Interviewer: The target is a putative restriction endonuclease domain-containing protein from Pirellulales, possibly just one domain: MITASHLLTAEELFRMSEEETRWCELIEGEILLISPPGFAHAIVSQRVSLLLLEFVDHQQIGQVVIAKAGFLVGRDPDTVMAPDGAFVRQERIDAIGLTSAYFPEAPAMVFEVISPTDRFSEVGRKMRRWLKGGVELAWVIDPTARTITVYQALDNIHVLTDKDSLTGGSVLPGFECRVADLFAGL

The starting minibinder is: SKKPVRVRDEGFSPEDYKQFIEMLEKIILKRAPDDPEIVAEVERIAAEADKDGNLEELIVRLLERLLAL

Predicted structure:
């Protein structure tokens, strides 16, 4: 670690933001650079997002957020994370109101589509940050392995394969899709 | 702030760094197009990036400039 550095705040990051800089996260005051997604990962992310959006809109239970929207999940020092997709409960949106800044708390659910260059330890650290930040359900989607790892807690993790269905548990009750459908044609 | 901004990544290639540098340069020049000292600073950083200088340090310098705007 280098000595004495400037720890950024969420507000500073937001003021720096342009469309091109939305690919940064803030991890305990330090900027983490995010690579653009690959083609296969973009397809899977879109498929998951569309299925979630259709379900959430019919159930009128909240909003699905994509395009690396930022969530402030830690303060002093600040952590702002930008998932591939998220679900936010409607009552939280209603209570907080419209904001032009980052959403000021963790979403109820996130999903992350990983690439071959993502290391296991890096994914694990990201999931710990999400769960400690208040996320109740996280999906790690691996198009290469054709698996989905479902995190309901740090000690409640299970892996789904092509033969399984993905469900939303208590966070998205009644949501279901076939894992194989998310990877079809890939 | 006078303290350096901390930047890290997990898997950035030199090309990824250069692409991010170019993006930051465009933002700075869009916000301060008529400041000759800032334009010269950005041009020097661009030249250092083309010579494969310390790309992470160049990103830090650009972010510090952007914070100061």
């Amino acid at each position: 670690m280098i000595t004495a550095s400037h720890l950024l705040t969420a507000e500073e990051l937001f003021r720096m933001s342009e469309e091109e800089t939305r690919w940064c996260e803030l991890i305990e005051g330090e900027i983490l650079l995010i690579s653009p997604p690959g083609f296969a990962h973009a397809i899977v992310s879109q498929r998951v997002s569309l299925l979630l959006l259709e379900f959430v809109d019919h159930q009128q239970i909240g909003q699905v957020v994509i395009a690396k929207a930022g969530f402030l999940v830690g303060r002093d020092p600040d952590t702002v994370m930008a998932p591939d997709g998220a679900f936010v409960r409607q009552e939280r949106i209603d209570a907080i109101g419209l904001t032009s800044a980052y959403f000021p708390e963790a979403p109820a659910m996130v999903f992350e589509v990983i690439s071959p260059t993502d290391r296991f330890s890096e994914v694990g650290r990201k999931m710990r940050r999400w769960l400690k930040g208040g996320v109740e359900l996280a999906w790690v989607i691996d198009p290469t392995a054709r698996t989905i790892t479902v995190y309901q807690a740090l000690d409640n993790i299970h892996v789904l394969t092509d033969k399984d269905s993905l469900t939303g548990g208590s966070v998205l009750p009644g949501f279901e899709c076939r894992v194989a459908d998310l990877f079809a044609g890939l | 702030s006078k303290k350096p901004v901390r930047v890290r990544d997990e898997g950035f290639s030199p090309e990824d760094y250069k692409q991010f540098i170019e993006m930051l340069e465009k933002i700075i020049l869009k916000r301060a197009p008529d400041d000759p000292e800032i334009v010269a600073e950005v041009e020097r950083i661009a030249a250092e990036a083309d010579k494969d200088g310390n790309l992470e340090e160049l990103i830090v310098r650009l972010l510090e400039r952007l914070l100061a705007l």

How does it sit?

Designer: The binder's strand pairs with the target's, R6 and R8 making backbone hydrogen bonds to target I31 and L33. Binder V7, F12 and F20 rest against target L33, its first helix lies near target E18 to T21, and its third covers target M16. All structures and binding effects here are predictions from modelled interfaces, not measurements.

Interviewer: How does binding shift with binder mutations F to Y at position 12, D to P at 16 and R to E at 31?

Designer: Downward, by prediction, so the start remains the incumbent. The variant has no reliable pose. Binder R31 had a salt bridge to target E18, which glutamate would probably repel, though proline could also disturb the helix.

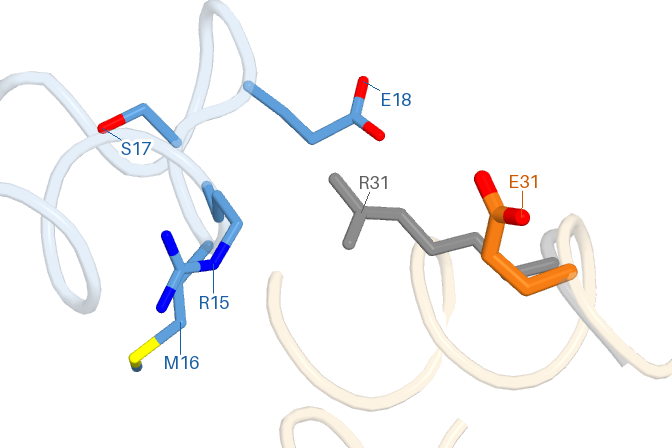
R to E at position 31, overlaid on the earlier pose near target R15 to E18, with the old side chain gray, the new orange and target residues blue. Only one of the repeated predictions is pictured each time, with dashes for its possible hydrogen bonds; the description keeps to bonds found in a majority of the models.

Interviewer: Summarise the consequence of F to L at position 20, M to E at 23 and K to Y at 30.

Designer: Reduced predicted binding, and we keep the incumbent. No convincing pose emerges. Leucine offers target L33 less surface than binder F20 did, and glutamate puts negative charge where binder M23 lay against target E20. Either could contribute.

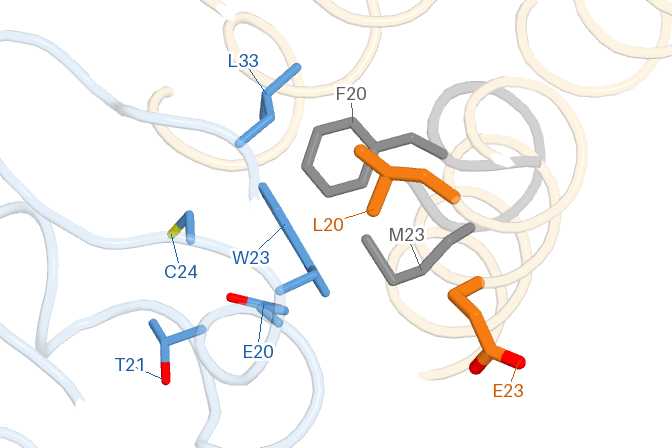
F to L at position 20 and M to E at 23, with target E20, T21 and L33.

Interviewer: Is binding impaired by F to V at position 12 and D to E at 16?

Designer: No, it's predicted to improve, making this the incumbent. Binder V12 gives up phenylalanine's packing on target L33 to S35, but E16 gains a hydrogen bond to target S35, perhaps helped by its longer reach. Binder R8 gains a salt bridge to target E28 while losing its backbone bond to L33. Neither mutation can take sole credit.

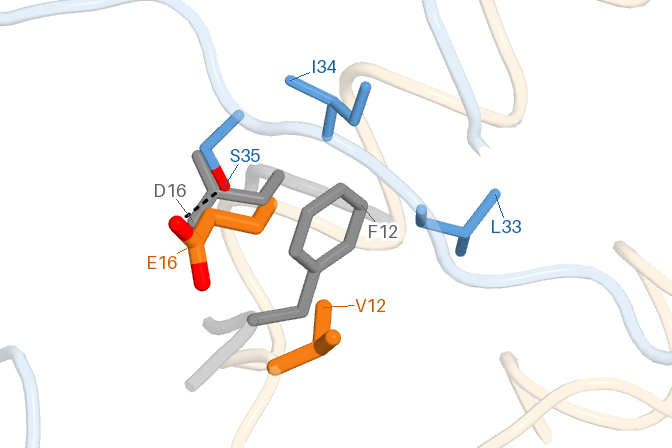
F to V at position 12 and D to E at 16, with target L33 to S35.

Interviewer: Which way does binding move with V to L at position 5 and I to R at 59?

Designer: Sharply downward in the prediction, so the incumbent stays. Binder V5 packed against target L8, and I59 grazed target L33. The new pose is uncertain, but arginine plausibly brings an unwelcome charge into greasy surroundings.

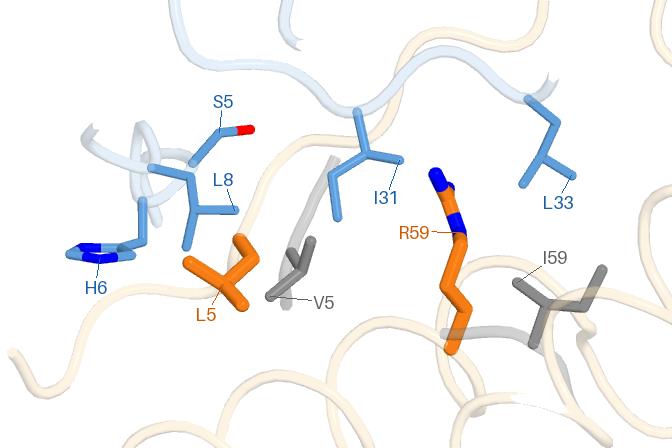
V to L at position 5 and I to R at 59, with target L8, I31 and L33.

Interviewer: What follows from I to L at both positions 27 and 59?

Designer: Essentially unaltered predicted binding, and neither is kept. Binder position 27 loses its packing on target E18 and only brushes M16, while binder L59 and V12 now settle against target L33. The losses and gains may cancel.

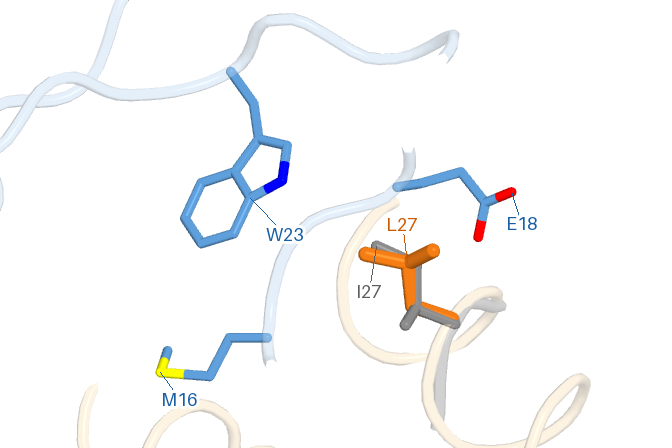
I to L at position 27, with target M16, E18 and W23.

Interviewer: Does binding suffer with R to N at position 8, E to W at 10 and E to Y at 16?

Designer: Yes, severely by prediction, so these are dropped. No pose is trustworthy. Asparagine cannot reproduce binder R8's salt bridges to target E28 and E30, tryptophan may crowd target L32, and tyrosine replaces the binder's partner for target S35.

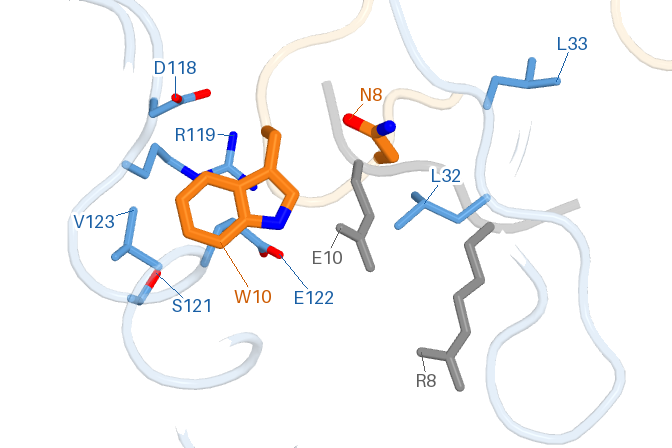
R to N at position 8 and E to W at 10, overlaid on the earlier pose near target L32, L33 and E122.

Interviewer: How does binding respond to Q to E at position 19, L to Y at 24 and L to D at 66?

Designer: It's predicted to fall steeply, leaving the incumbent in place. Binder L24 lay against target W23, and L66 against target M16. With no dependable pose, I can only infer that added bulk or charge suits those nonpolar contacts poorly.

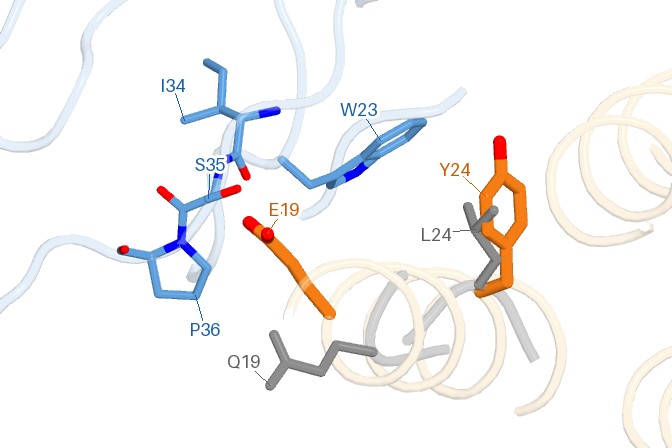
L to Y at position 24 and Q to E at 19, overlaid on the earlier pose near target W23 and I34 to P36.

Interviewer: Sum up the effect of P to Q at position 4, F to Y at 20 and E to L at 56.

Designer: Enhanced predicted binding, and all are carried forward. Binder Y20 retains the ring's packing on target L33 and I34 and adds hydrogen bonds to the backbone of I34 and S35, a plausible benefit of its hydroxyl. Binder Q4 keeps the backbone bond to target H6 and adds contact with T3. Binder L56 makes no lasting target contact.

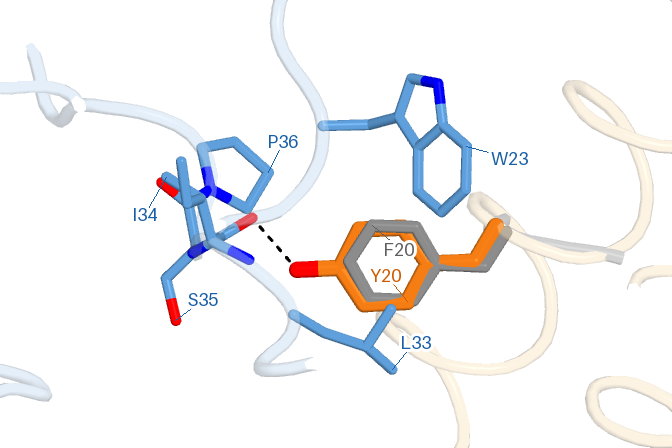
F to Y at position 20, with target W23 and L33 to P36.

Interviewer: Is binding weakened by Q to K at position 4, E to D at 16 and L to E at 56?

Designer: Yes, it's predicted to weaken, so the incumbent stands. Binder K4 keeps the bond to target H6 but loses T3. The shorter binder D16 still reaches target S35 but no longer packs on P36. That lost packing may matter; contacts say nothing about position 56.

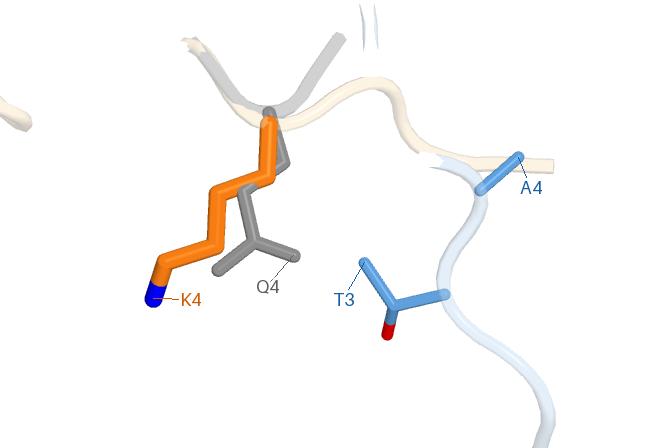
Q to K at position 4, with target T3 and A4.

Interviewer: Where does binding go with E to Y at position 10, E to L at 16 and L to F at 67?

Designer: Far down in the prediction, and the variant is discarded. It finds no credible pose. Leucine cannot make binder E16's hydrogen bond to target S35. Rings may also fit poorly beside target L32, or where binder L67 nestled among target L8, E12 and M16.

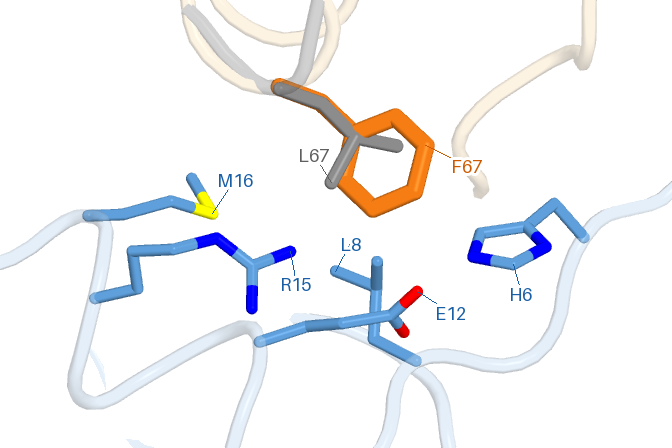
L to F at position 67, with target L8, E12, R15 and M16.

Interviewer: What is the consequence of R to Q at position 6, E to I at 16 and L to F at 67?

Designer: Greatly reduced predicted binding, so nothing is kept. The pose is again unresolved. Glutamine forfeits binder R6's salt bridge to target E30. This variant also shares a nonpolar position 16 and F67 with the previous one, so the causes remain entangled.

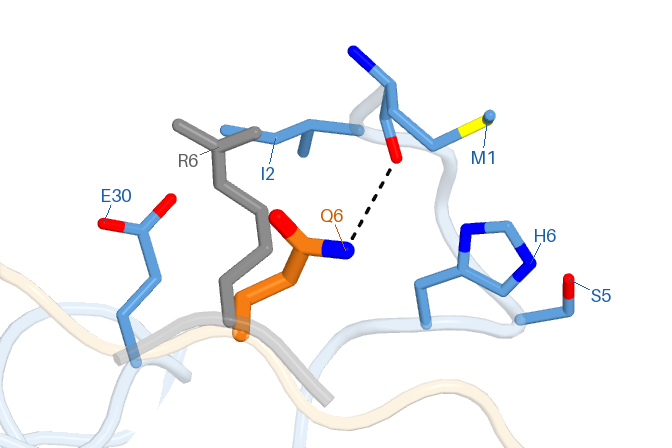
R to Q at position 6, with target I2, S5 and E30.

Interviewer: Is binding harmed by D to A at position 9, I to S at 27 and I to A at 38?

Designer: No, it's predicted to strengthen, giving a new incumbent. Binder S27 hydrogen-bonds to target E20, which isoleucine's side chain cannot do. Binder A9 only skims target L32 and L33, but neighboring R8 and E10 gain backbone bonds to L33, suggesting better strand pairing. Binder Y20 loses its bond to target I34, and A38 makes no steady contact.

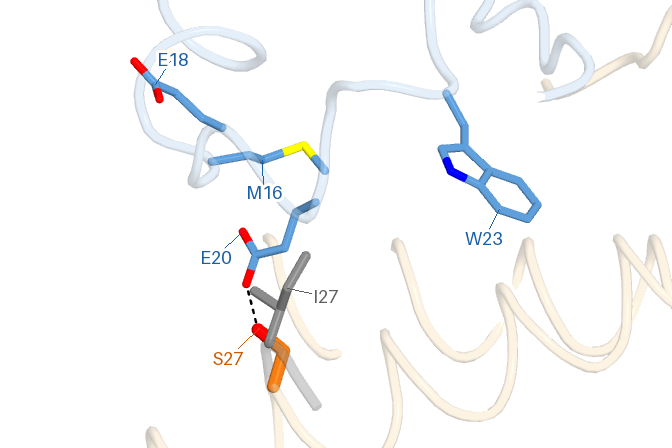
I to S at position 27, with target M16, E18 and E20.

Interviewer: Does binding shift with K to P at position 2 and Q to E at 4?

Designer: Not appreciably in the prediction, so the incumbent remains. Binder E4 keeps the bond to target H6, which uses the backbone and may therefore tolerate different side chains. Binder P2 grazes H6, and K3 gains hydrogen bonds to the backbone of target S5 and L7, without evident net benefit.

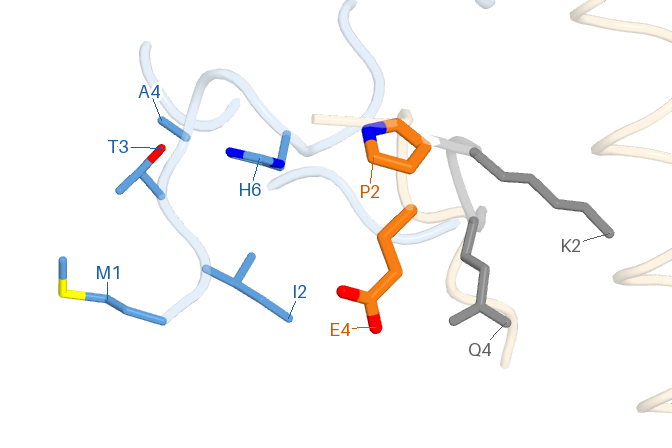
Q to E at position 4 and K to P at 2, with target M1 to A4 and H6.

Interviewer: Summarise the effect of Q to F at position 4, A to V at 9 and L to Y at 66.

Designer: Much weaker predicted binding, and these are set aside. No pose is well defined. Binder L66 had come to lie against target E20, and A9 beside target L32 and L33. Larger side chains may crowd either spot, though F4 could also contribute.

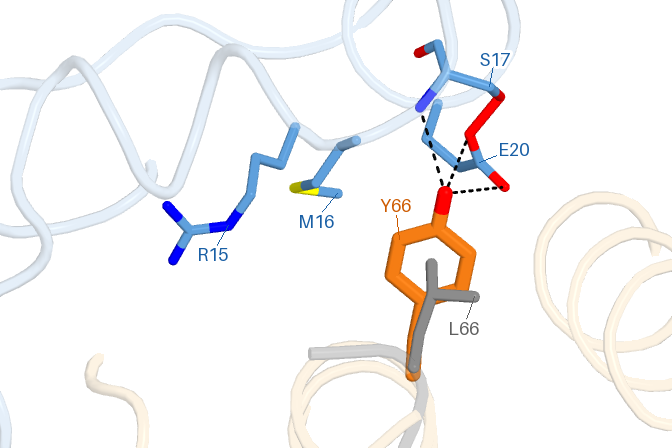
L to Y at position 66, with target R15, M16 and E20.

Interviewer: Is binding impaired by E to V at position 10, Y to L at 17 and L to V at 67?

Designer: No, it's predicted to be enhanced, and this becomes the incumbent. Binder V10 still packs on target L32 and E122 but removes a negative charge near E122. That relief may offset losing the salt bridge to target R125 and a backbone bond to L33. Binder V67 moves from target M16 to L8, L17 still only brushes target L33, and K3 gains contacts with target S5, L7 and E12.

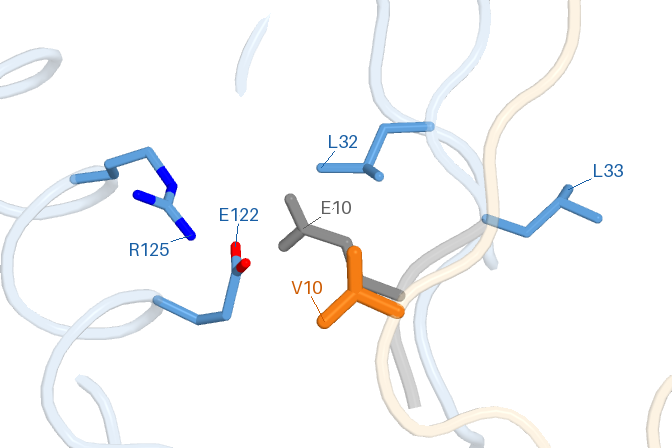
E to V at position 10, with target L32, L33, E122 and R125.

Interviewer: Which design is best overall?

Designer: That last variant, with a confidently modelled interface and far better predicted binding than the start: SKKQVRVRAVGVSPEELKQYIEMLEKSILKRAPDDPEAVAEVERIAAEADKDGNLLELIVRLLERLVAL

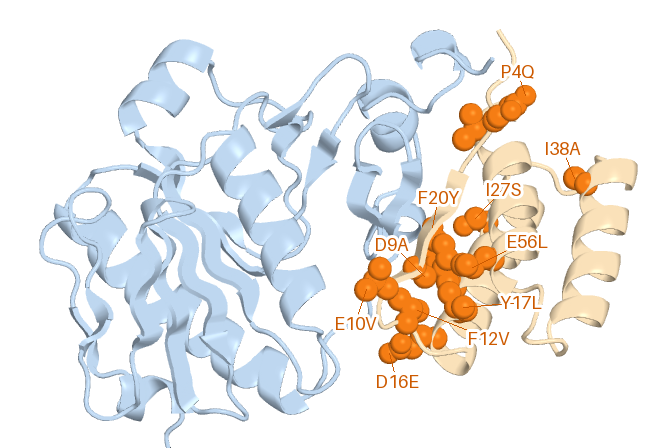
The final complex, with the target pale blue, the binder pale orange and side chains changed from the start as orange spheres.

Interviewer: What does this target want from a binder?

Designer: The predictions favor a strand paired with target I31 and L33, with binder R6 bridging to target E30. They favor compact nonpolar side chains at binder positions 5 and 67 against target L8, 10 against L32, and 7, 12 and 59 against L33, alongside the ring of binder Y20. Polar partners complete the interface: binder E16 for target S35, S27 and R31 for target E20, and K3 for target E12.

They disfavor variants with rings at binder positions 10, 66 or 67, charges at 59 or 66, nonpolar residues at 16, or acids at 23 or 31. Since mutations come in groups, each preference is an inference.